Side-chain replacements in a minibinder against bacterial HisIE

The starting design is an 80-residue minibinder that lays its strands and loops across HisIE, a bifunctional enzyme of histidine biosynthesis. All structures here are computed, and every effect on binding is a prediction drawn from them, not a measurement.

Target sequence: MTNYKIDFSKGLVPAILQDNQTKQVLMLGYMNQEAFDKTIEDGVVCFYSRSKQRLWTKGETSGHTQRVKDIHVDCDNDTILIDVIPNGPTCHTGSPKLF

Starting binder: GAYDDGLLEFAATVEEIPADGDNPPRVLLRMRTKQPMRLRPVEKAKSDSDDAYRLESASVSRDADGFYLYDLKFVRMEPQ

The two are predicted to dock like this:
Amino acid sequence: MTNYKIDFSKGLVPAILQDNQTKQVLMLGYMNQEAFDKTIEDGVVCFYSRSKQRLWTKGETSGHTQRVKDIHVDCDNDTILIDVIPNGPTCHTGSPKLF
Amino acid sequence: GAYDDGLLEFAATVEEIPADGDNPPRVLLRMRTKQPMRLRPVEKAKSDSDDAYRLESASVSRDADGFYLYDLKFVRMEPQ
């Protein structure tokens, strides 16, 4: 349990998502320990919502989840950058009216 | 890509800037990186998330040791 050393002792840690291929900075959100652990376990990005005070998996309603490719932690262990492979909006099922 | 060795080495600091009148909440992220970053602001798009920020603006400079100094300003996205 020492692959990532992240300091959650002062509260939430910002996490930046970057598209692994385009290198576009997609967004910034916050994580607590539970959100980070869920991200590792599920292989898709999970944040903590301060406004709703609960975990929130990016793309859980839209289907546009963010697959974790790699994780970088800054030298002070209080900022996370995640390389992601975004799931496309429509490409994984084709048609909802399959027979 | 921008991280030719597949490893990003960086130091970062974060400052939260709360809403102030008509100014929405922002996060100022300062990064010092050994490798350059490719930075493209994301246009305002539909989002199923709250408590999330998009990159509004970015600037870069070099320090005396040749590291890249990035100033990244994120702005809170409108919920749903």

Binder Phe10 lies against target His72, Val73, Asp74, Thr79 and Leu81. In the binder's third strand, Tyr53 pairs its backbone with target Leu28, and Leu55 rests on target Val25. Binder Glu16 and Asp51 form salt bridges to target Arg50, while binder residues 38–40 run alongside target Lys23–Val25. Each variant carries replacements in the binder and is compared with the reference, the best design up to that point.

The predicted interaction between the target and the Ala2→Asn/Arg40→Glu variant benefits, making it the reference. Asn2 makes no lasting contact, while position 40 goes from leaning on target Gln24 to a backbone hydrogen bond with it. The binder resettles, with its Pro36 and Met37 reaching target Gln18 and its Arg38 pairing with the target backbone. This closer fit may explain the gain.

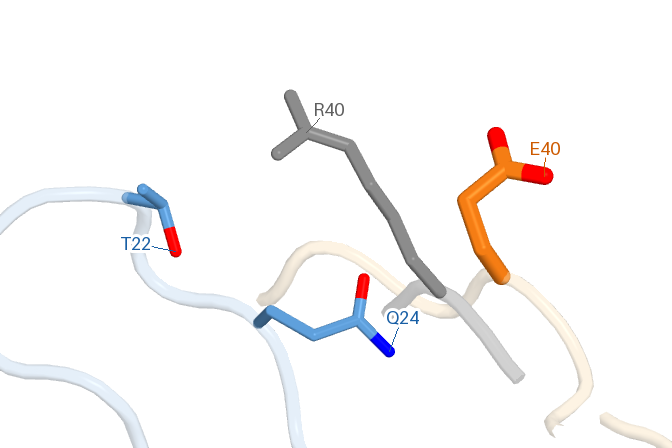
Arg40→Glu near target Thr22 and Gln24, with the old side chain gray, the new one orange and target residues blue. The close-ups each come from a single predicted structure, whose polar contacts are dashed; the text follows the consensus of the predictions, so the two can differ.

Variant Glu16→Asp/Val27→Leu/Ala52→Phe is predicted to be strongly affinity-lowering. The shorter Asp16 gives up the hydrogen bond to target Tyr30 and the salt bridge to Arg50. Leu27 extends to target Tyr30, and Phe52 spreads from target Trp56 to Met27, Phe47 and Lys58. The added bulk apparently fails to repay the lost polar bonds, and may itself crowd the interface.

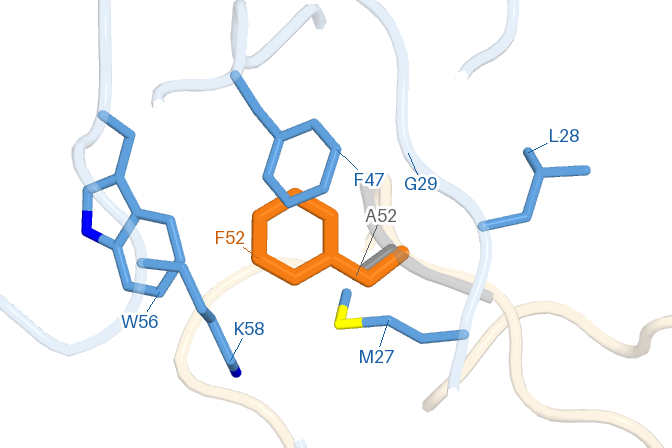
Ala52→Phe with target Met27, Phe47, Trp56 and Lys58.

For this binder, Arg38→Phe/Glu40→Thr/Phe74→Tyr is expected to hinder binding greatly. Phe38 keeps its backbone pairing but trades target Gln24 for Lys23, and Thr40 bonds to Gln24 through its side chain instead of its backbone. Tyr74 loses target Val25. The binder also slips away from target Gln18, so the cost may be spread over several sites.

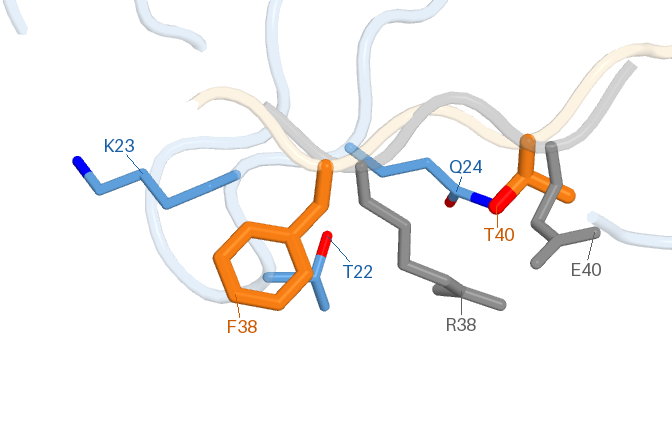
Arg38→Phe/Glu40→Thr beside target Thr22, Lys23 and Gln24.

Following Arg38→Gln/Val42→Tyr/Tyr53→Lys, the binder is predicted to bind much more weakly. Gln38 preserves the backbone pairing, but Tyr42 loses target Phe99. Lys53 gives up the ring's contact with target Tyr30 and its hydrogen bond to Arg50. It also sets a positive charge beside that arginine, a plausible source of repulsion.

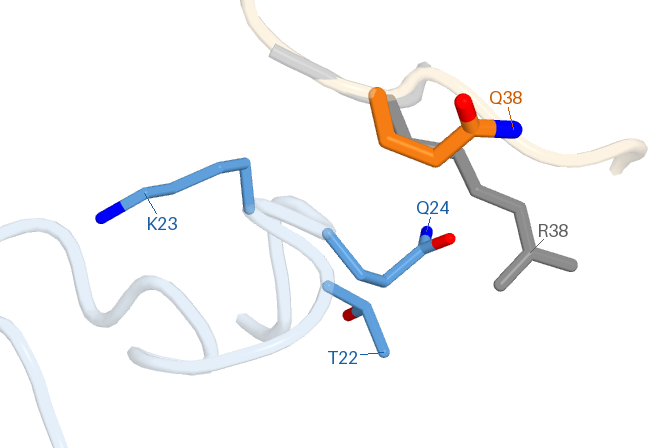
Arg38→Gln beside target Thr22, Lys23 and Gln24.

No effect on affinity is expected from Leu8→Glu/Ala12→Val/Leu29→Met, and the reference stands. Glu8 lets go of target Cys75, Val12 adds target Asp74 to its contact with Thr79, and Met29 covers target Ile16 as leucine did. These small changes may be unimportant or may cancel.

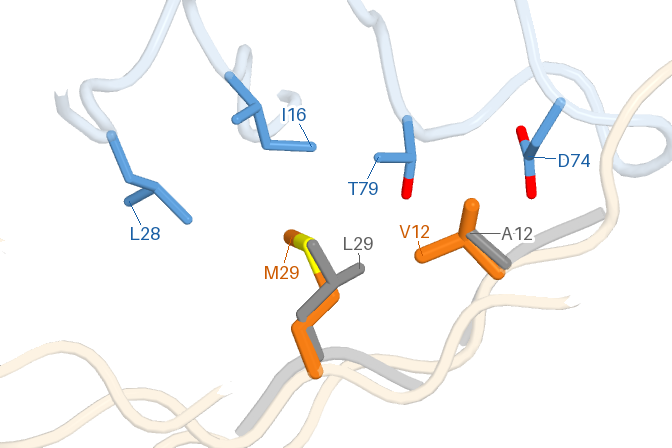
Ala12→Val/Leu29→Met with target Ile16, Leu28, Asp74 and Thr79.

The modelled interaction between the target and the Arg38→Pro/Glu40→Asp/Leu72→Ala variant suffers. Proline has no amide hydrogen to donate, and position 38 loses its backbone bond to target Lys23 while keeping that to Val25. Asp40 still bonds to target Gln24, and position 72 stays clear of the target. The shortened pairing and a shift away from target Gln18 are plausible causes.

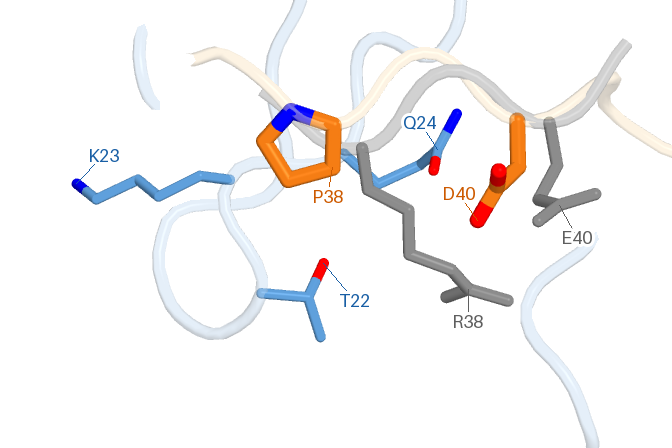
Arg38→Pro/Glu40→Asp beside target Thr22, Lys23 and Gln24.

Variant Ala45→Leu/Tyr53→Val/Phe74→Leu is computed to be sharply affinity-lowering. Leu45 only grazes the target, and Leu74 keeps target Leu28 but loses Val25 and Met27. Val53 forfeits the backbone pairing with target Leu28 and the contacts with Tyr30 and Arg50. As the binder moves, its Asp51 also parts from target Arg50, suggesting that Tyr53 helps hold this region together.

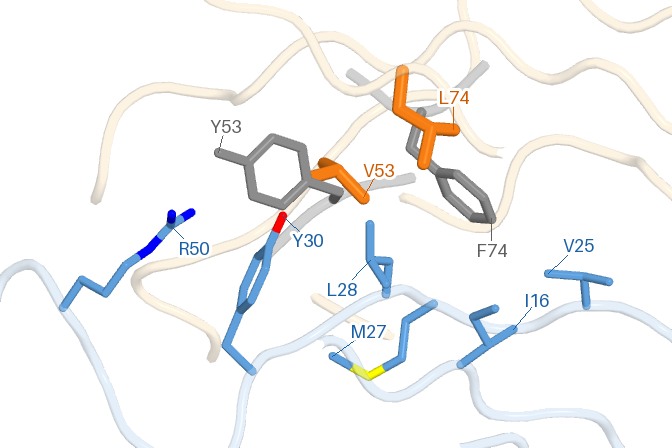
Tyr53→Val/Phe74→Leu with target Val25, Met27, Leu28, Tyr30 and Arg50.

For this binder, Phe10→Ser/Ser47→Ile/Met77→Leu is predicted to hinder binding severely. Ile47 gains contact with target Trp56, and Leu77 drops a faint one with target Met27. The likelier cause is Ser10, which is too small to cover the target patch from His72 to Leu81 and loses the backbone bond to Cys75 as the binder shifts.

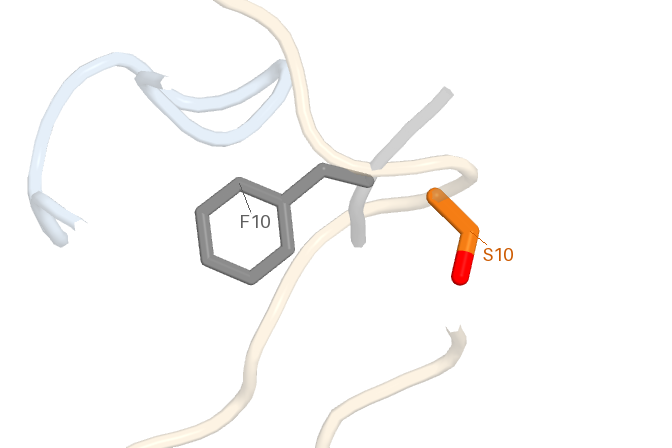
Phe10→Ser, with the old binder laid onto the new pose and no target residue close enough to draw.

Following Ala12→Asn/Arg38→Tyr/Lys46→Met, the binder is expected to bind more weakly. It adopts a different pose, in which Asn12 moves from target Thr79 to Ile16 and Met46 newly meets target Met27 and Leu28. Tyr38 abandons the pairing with target Lys23 and Val25 to lie against Pro96–Leu98. So broad a rearrangement cannot be assigned to one replacement.

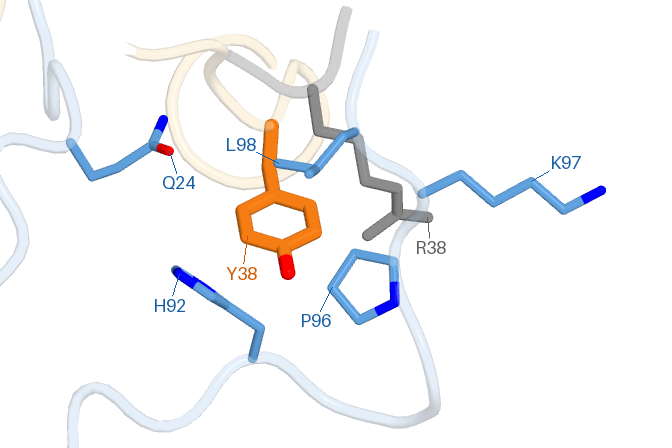
Arg38→Tyr near target Gln24, Pro96, Lys97 and Leu98, with the old binder laid onto the new pose.

The predicted effect of Val27→Asp/Glu40→Asn/Glu43→Leu on affinity is highly detrimental. Asp27 adds bonds to target Tyr30 and Arg50, Asn40 adds a side-chain bond to target Gln24, and Leu43 stays out of contact. However, binder Glu16 loses its bond to target Tyr30, and the contacts with target Gln18 disappear. Asp27 may compete with Glu16, and a partly buried carboxylate is costly to strip of water.

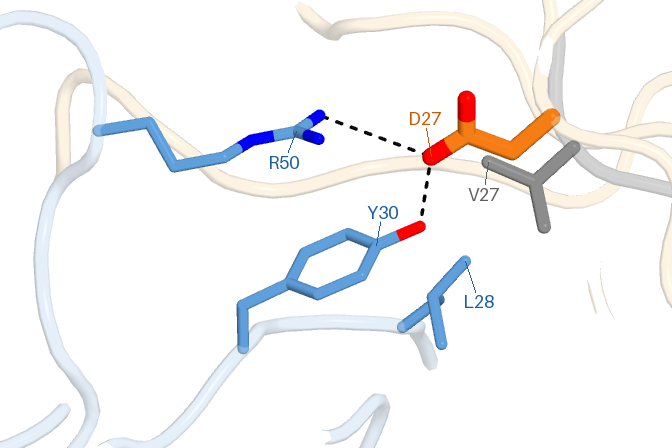
Val27→Asp with target Leu28, Tyr30 and Arg50.

The computed interaction between the target and the Leu39→Val/Asp48→Glu/Phe74→Leu variant benefits, and this becomes the reference. Val39 and Leu74 both draw back from target Val25, with Leu74 retaining only Met27. The longer Glu48 keeps aspartate's contacts with target Trp56 and Gly59 and adds a salt bridge to Lys58. The binder shifts, and its Arg38 gains a hydrogen bond to target Gln24. Any of these may contribute, and Leu74 is evidently acceptable with Tyr53 in place.

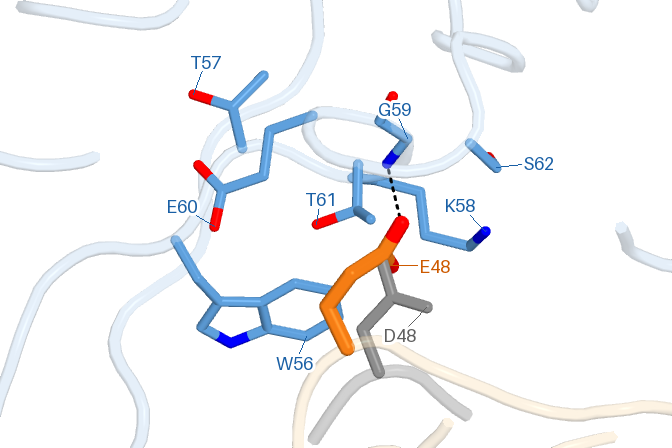
Asp48→Glu against target Trp56 through Ser62.

Variant Glu16→His/Glu48→Gln/Leu72→Met is predicted to be affinity-preserving, leaving the reference unchanged. His16 keeps the hydrogen bond to target Tyr30 without the salt bridge to Arg50. Gln48 loses its hold on target Lys58 and Gly59, while Met72 settles onto target Val25. Neither salt bridge seems indispensable, although new contacts, including binder Ser47 with target Phe99, may compensate.

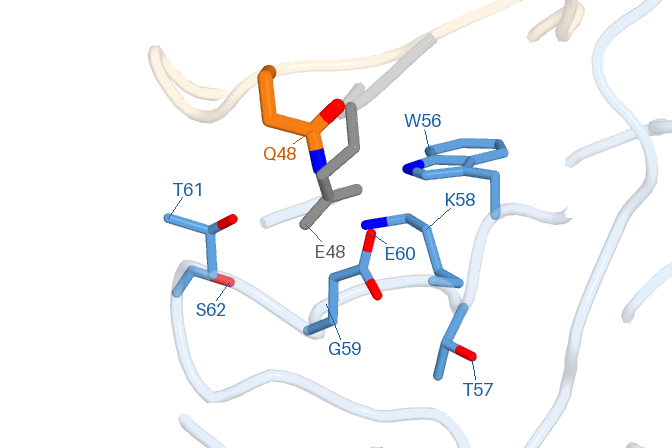
Glu48→Gln against target Trp56 through Ser62.

For this binder, Leu29→Phe/Val42→Ile is expected to be binding-neutral and is not retained. Phe29 extends from target Ile16 to Leu28 and Thr79. Ile42 adds target Gln24 to valine's contacts with Leu26 and Pro96–Leu98. Both sites appear to have room for larger hydrophobic groups without rewarding them.

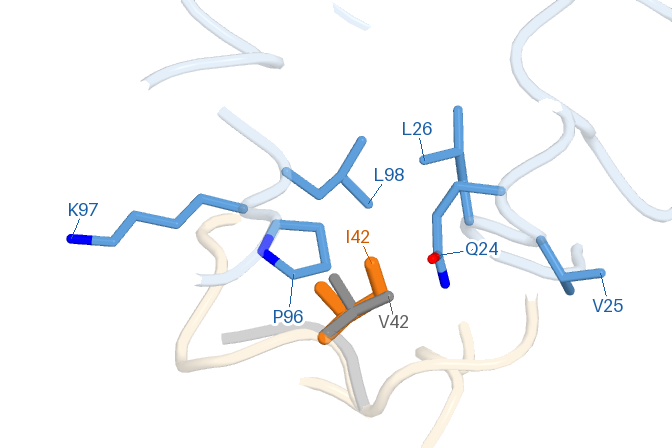
Val42→Ile with target Gln24, Leu26, Pro96 and Leu98.

Following Phe10→Ala/Met31→Ile/Leu55→Glu, the binder is predicted to bind far more weakly. Ala10 vacates the target patch around His72 and Leu81, and Ile31 recedes from target Ile16. Glu55 puts a charge by the nonpolar target Val25 and loses the backbone pairing with Leu26. Removing hydrophobic cover and backbone bonds at both positions 10 and 55 probably explains the drop.

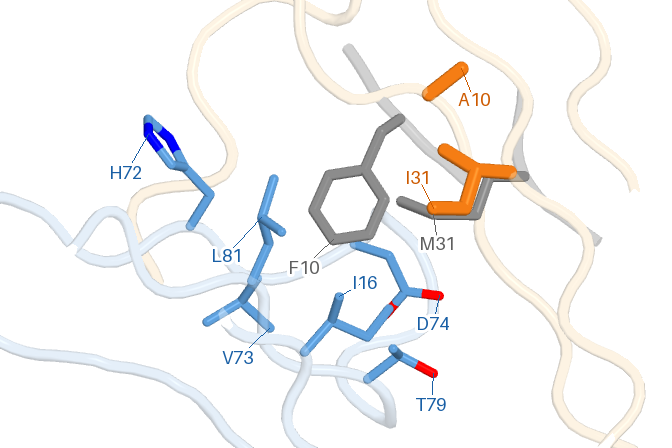
Phe10→Ala/Met31→Ile with target Ile16, His72, Val73, Asp74, Thr79 and Leu81.

The expected effect of Thr33→Ile/Glu40→Ser/Arg76→Gln on affinity is beneficial, and the variant is carried forward as the reference. Ile33 just reaches target Leu81. Ser40 keeps the backbone bond to target Gln24 but loses Pro96, and Gln76, like the arginine, makes no lasting contact. These direct changes explain little. Indirect gains may matter more, as binder Met37 returns to target Gln18 and binder Glu48 meets target Thr61.

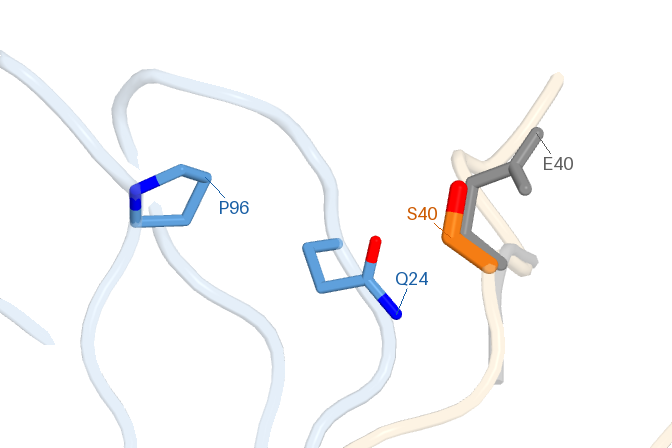
Glu40→Ser with target Gln24 and Pro96.

The predicted interaction between the target and the Met37→Gln/Glu43→Val/Leu55→Phe variant suffers. The polar Gln37 loses methionine's fit against target Gln18 and Val25. Val43 and Phe55 both press on target Leu26, while binder Val42 leaves it and binder Arg38 loses its backbone bond to target Val25. The new contacts may be displacing better ones.

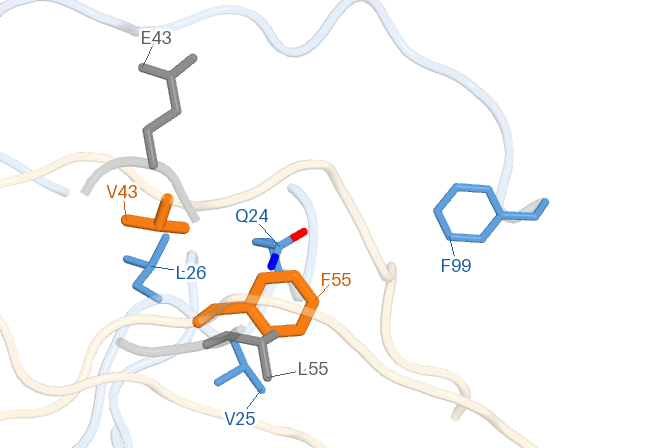
Leu55→Phe/Glu43→Val with target Gln24, Val25, Leu26 and Phe99.

Variant Lys44→Asp/Ser49→Arg/Asp51→Glu is modelled as affinity-lowering. Position 44 remains out of contact, and Glu51 keeps the bonds to target Arg50. Arg49 loses the serine's contacts with target Ser49 and Trp56, and neighbouring binder Glu48 parts from target Trp56 and Lys58. A long positive side chain may unsettle this loop against a lysine-bearing surface.

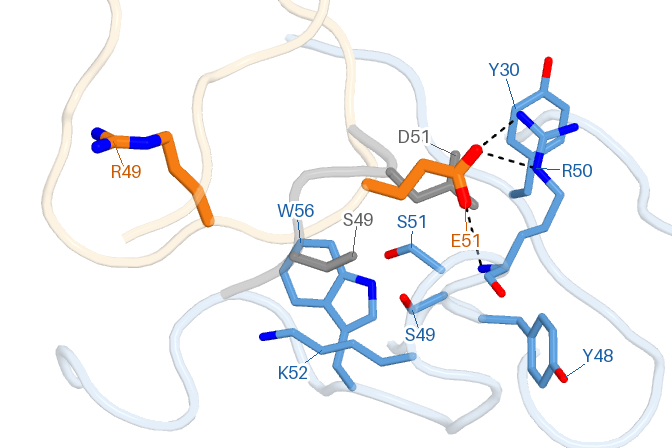
Asp51→Glu/Ser49→Arg with target Ser49, Arg50, Lys52 and Trp56.

For this binder, Arg38→Thr/Glu48→Asp/Ser49→Asp is predicted to be binding-neutral, so the reference stays. Thr38 keeps the backbone pairing and hydrogen-bonds to target Thr22 instead of Gln24. Asp48 loses the salt bridge to target Lys58 but still holds Gly59 and Thr61. Asp49 keeps the serine's contacts and adds a salt bridge to target Lys52, so the exchanges may balance.

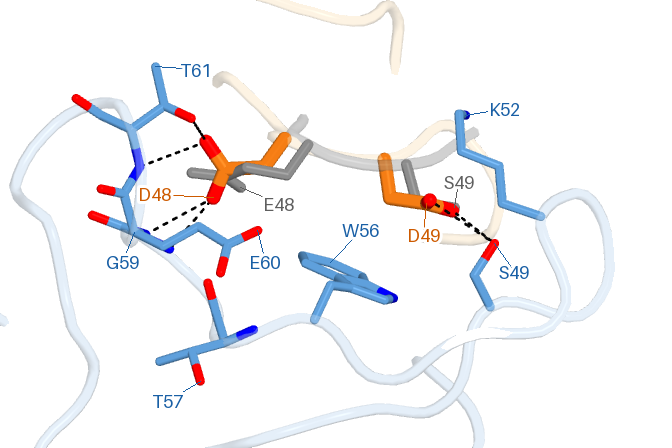
Glu48→Asp/Ser49→Asp with target Ser49, Lys52, Trp56, Gly59 and Thr61.

Following Ser49→Asp/Ala52→Tyr/Leu55→Lys, the binder is expected to bind much more weakly. It shifts, and positions 49 and 52 both lose target Trp56. Lys55 loses target Val25 and the pairing with Leu26. Since Asp49 is tolerated in the preceding variant, the bulk at 52 and the charge at 55 are the likelier causes.

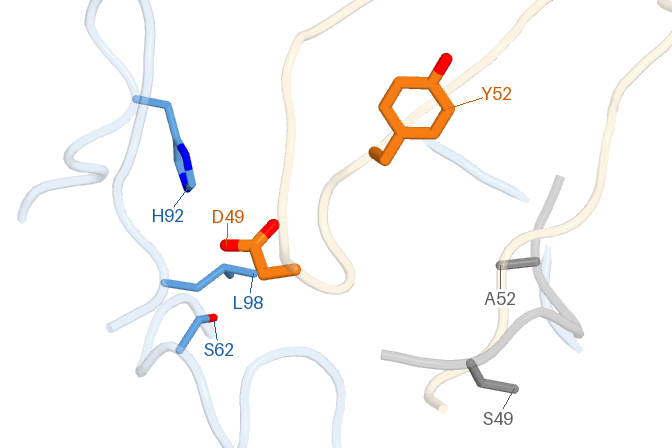
Ser49→Asp/Ala52→Tyr near target Ser62, His92 and Leu98, with the old binder laid onto the new pose.

The best design overall is the reference established by Thr33→Ile/Glu40→Ser/Arg76→Gln, which also carries Ala2→Asn, Leu39→Val, Asp48→Glu and Phe74→Leu. It has a confidently modelled interface and is predicted to bind far better than the start.

Final binder: GNYDDGLLEFAATVEEIPADGDNPPRVLLRMRIKQPMRVSPVEKAKSESDDAYRLESASVSRDADGFYLYDLKLVQMEPQ

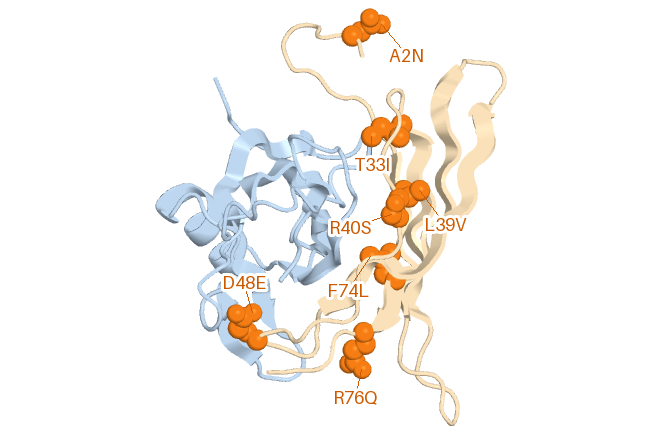
The final complex, with the target pale blue, the binder pale orange and side chains that differ from the start as orange spheres.

Because replacements come in groups, the preference at any one position is an inference. The predictions favor a large aromatic side chain at binder position 10, over the target's His72–Leu81 patch, and tyrosine at 53 and leucine at 55, where the binder pairs with target Leu28 and Leu26. Along target Lys23–Val25, they favor preserved backbone bonds, with arginine or threonine at binder position 38, serine or glutamate at 40, and methionine at 37 beside target Gln18.

On the polar side, they favor glutamate or histidine at binder position 16 to reach target Tyr30, and an acid at 51 for target Arg50. Around target Trp56–Thr61, glutamate suits binder position 48, though aspartate and glutamine are tolerated, with a short polar residue at 49 and alanine at 52. The changes to avoid are shrinking Phe10, placing a charge at 53 or 55, putting an aromatic ring at 38 or 52, introducing proline at 38, and replacing Val27 with leucine or aspartate.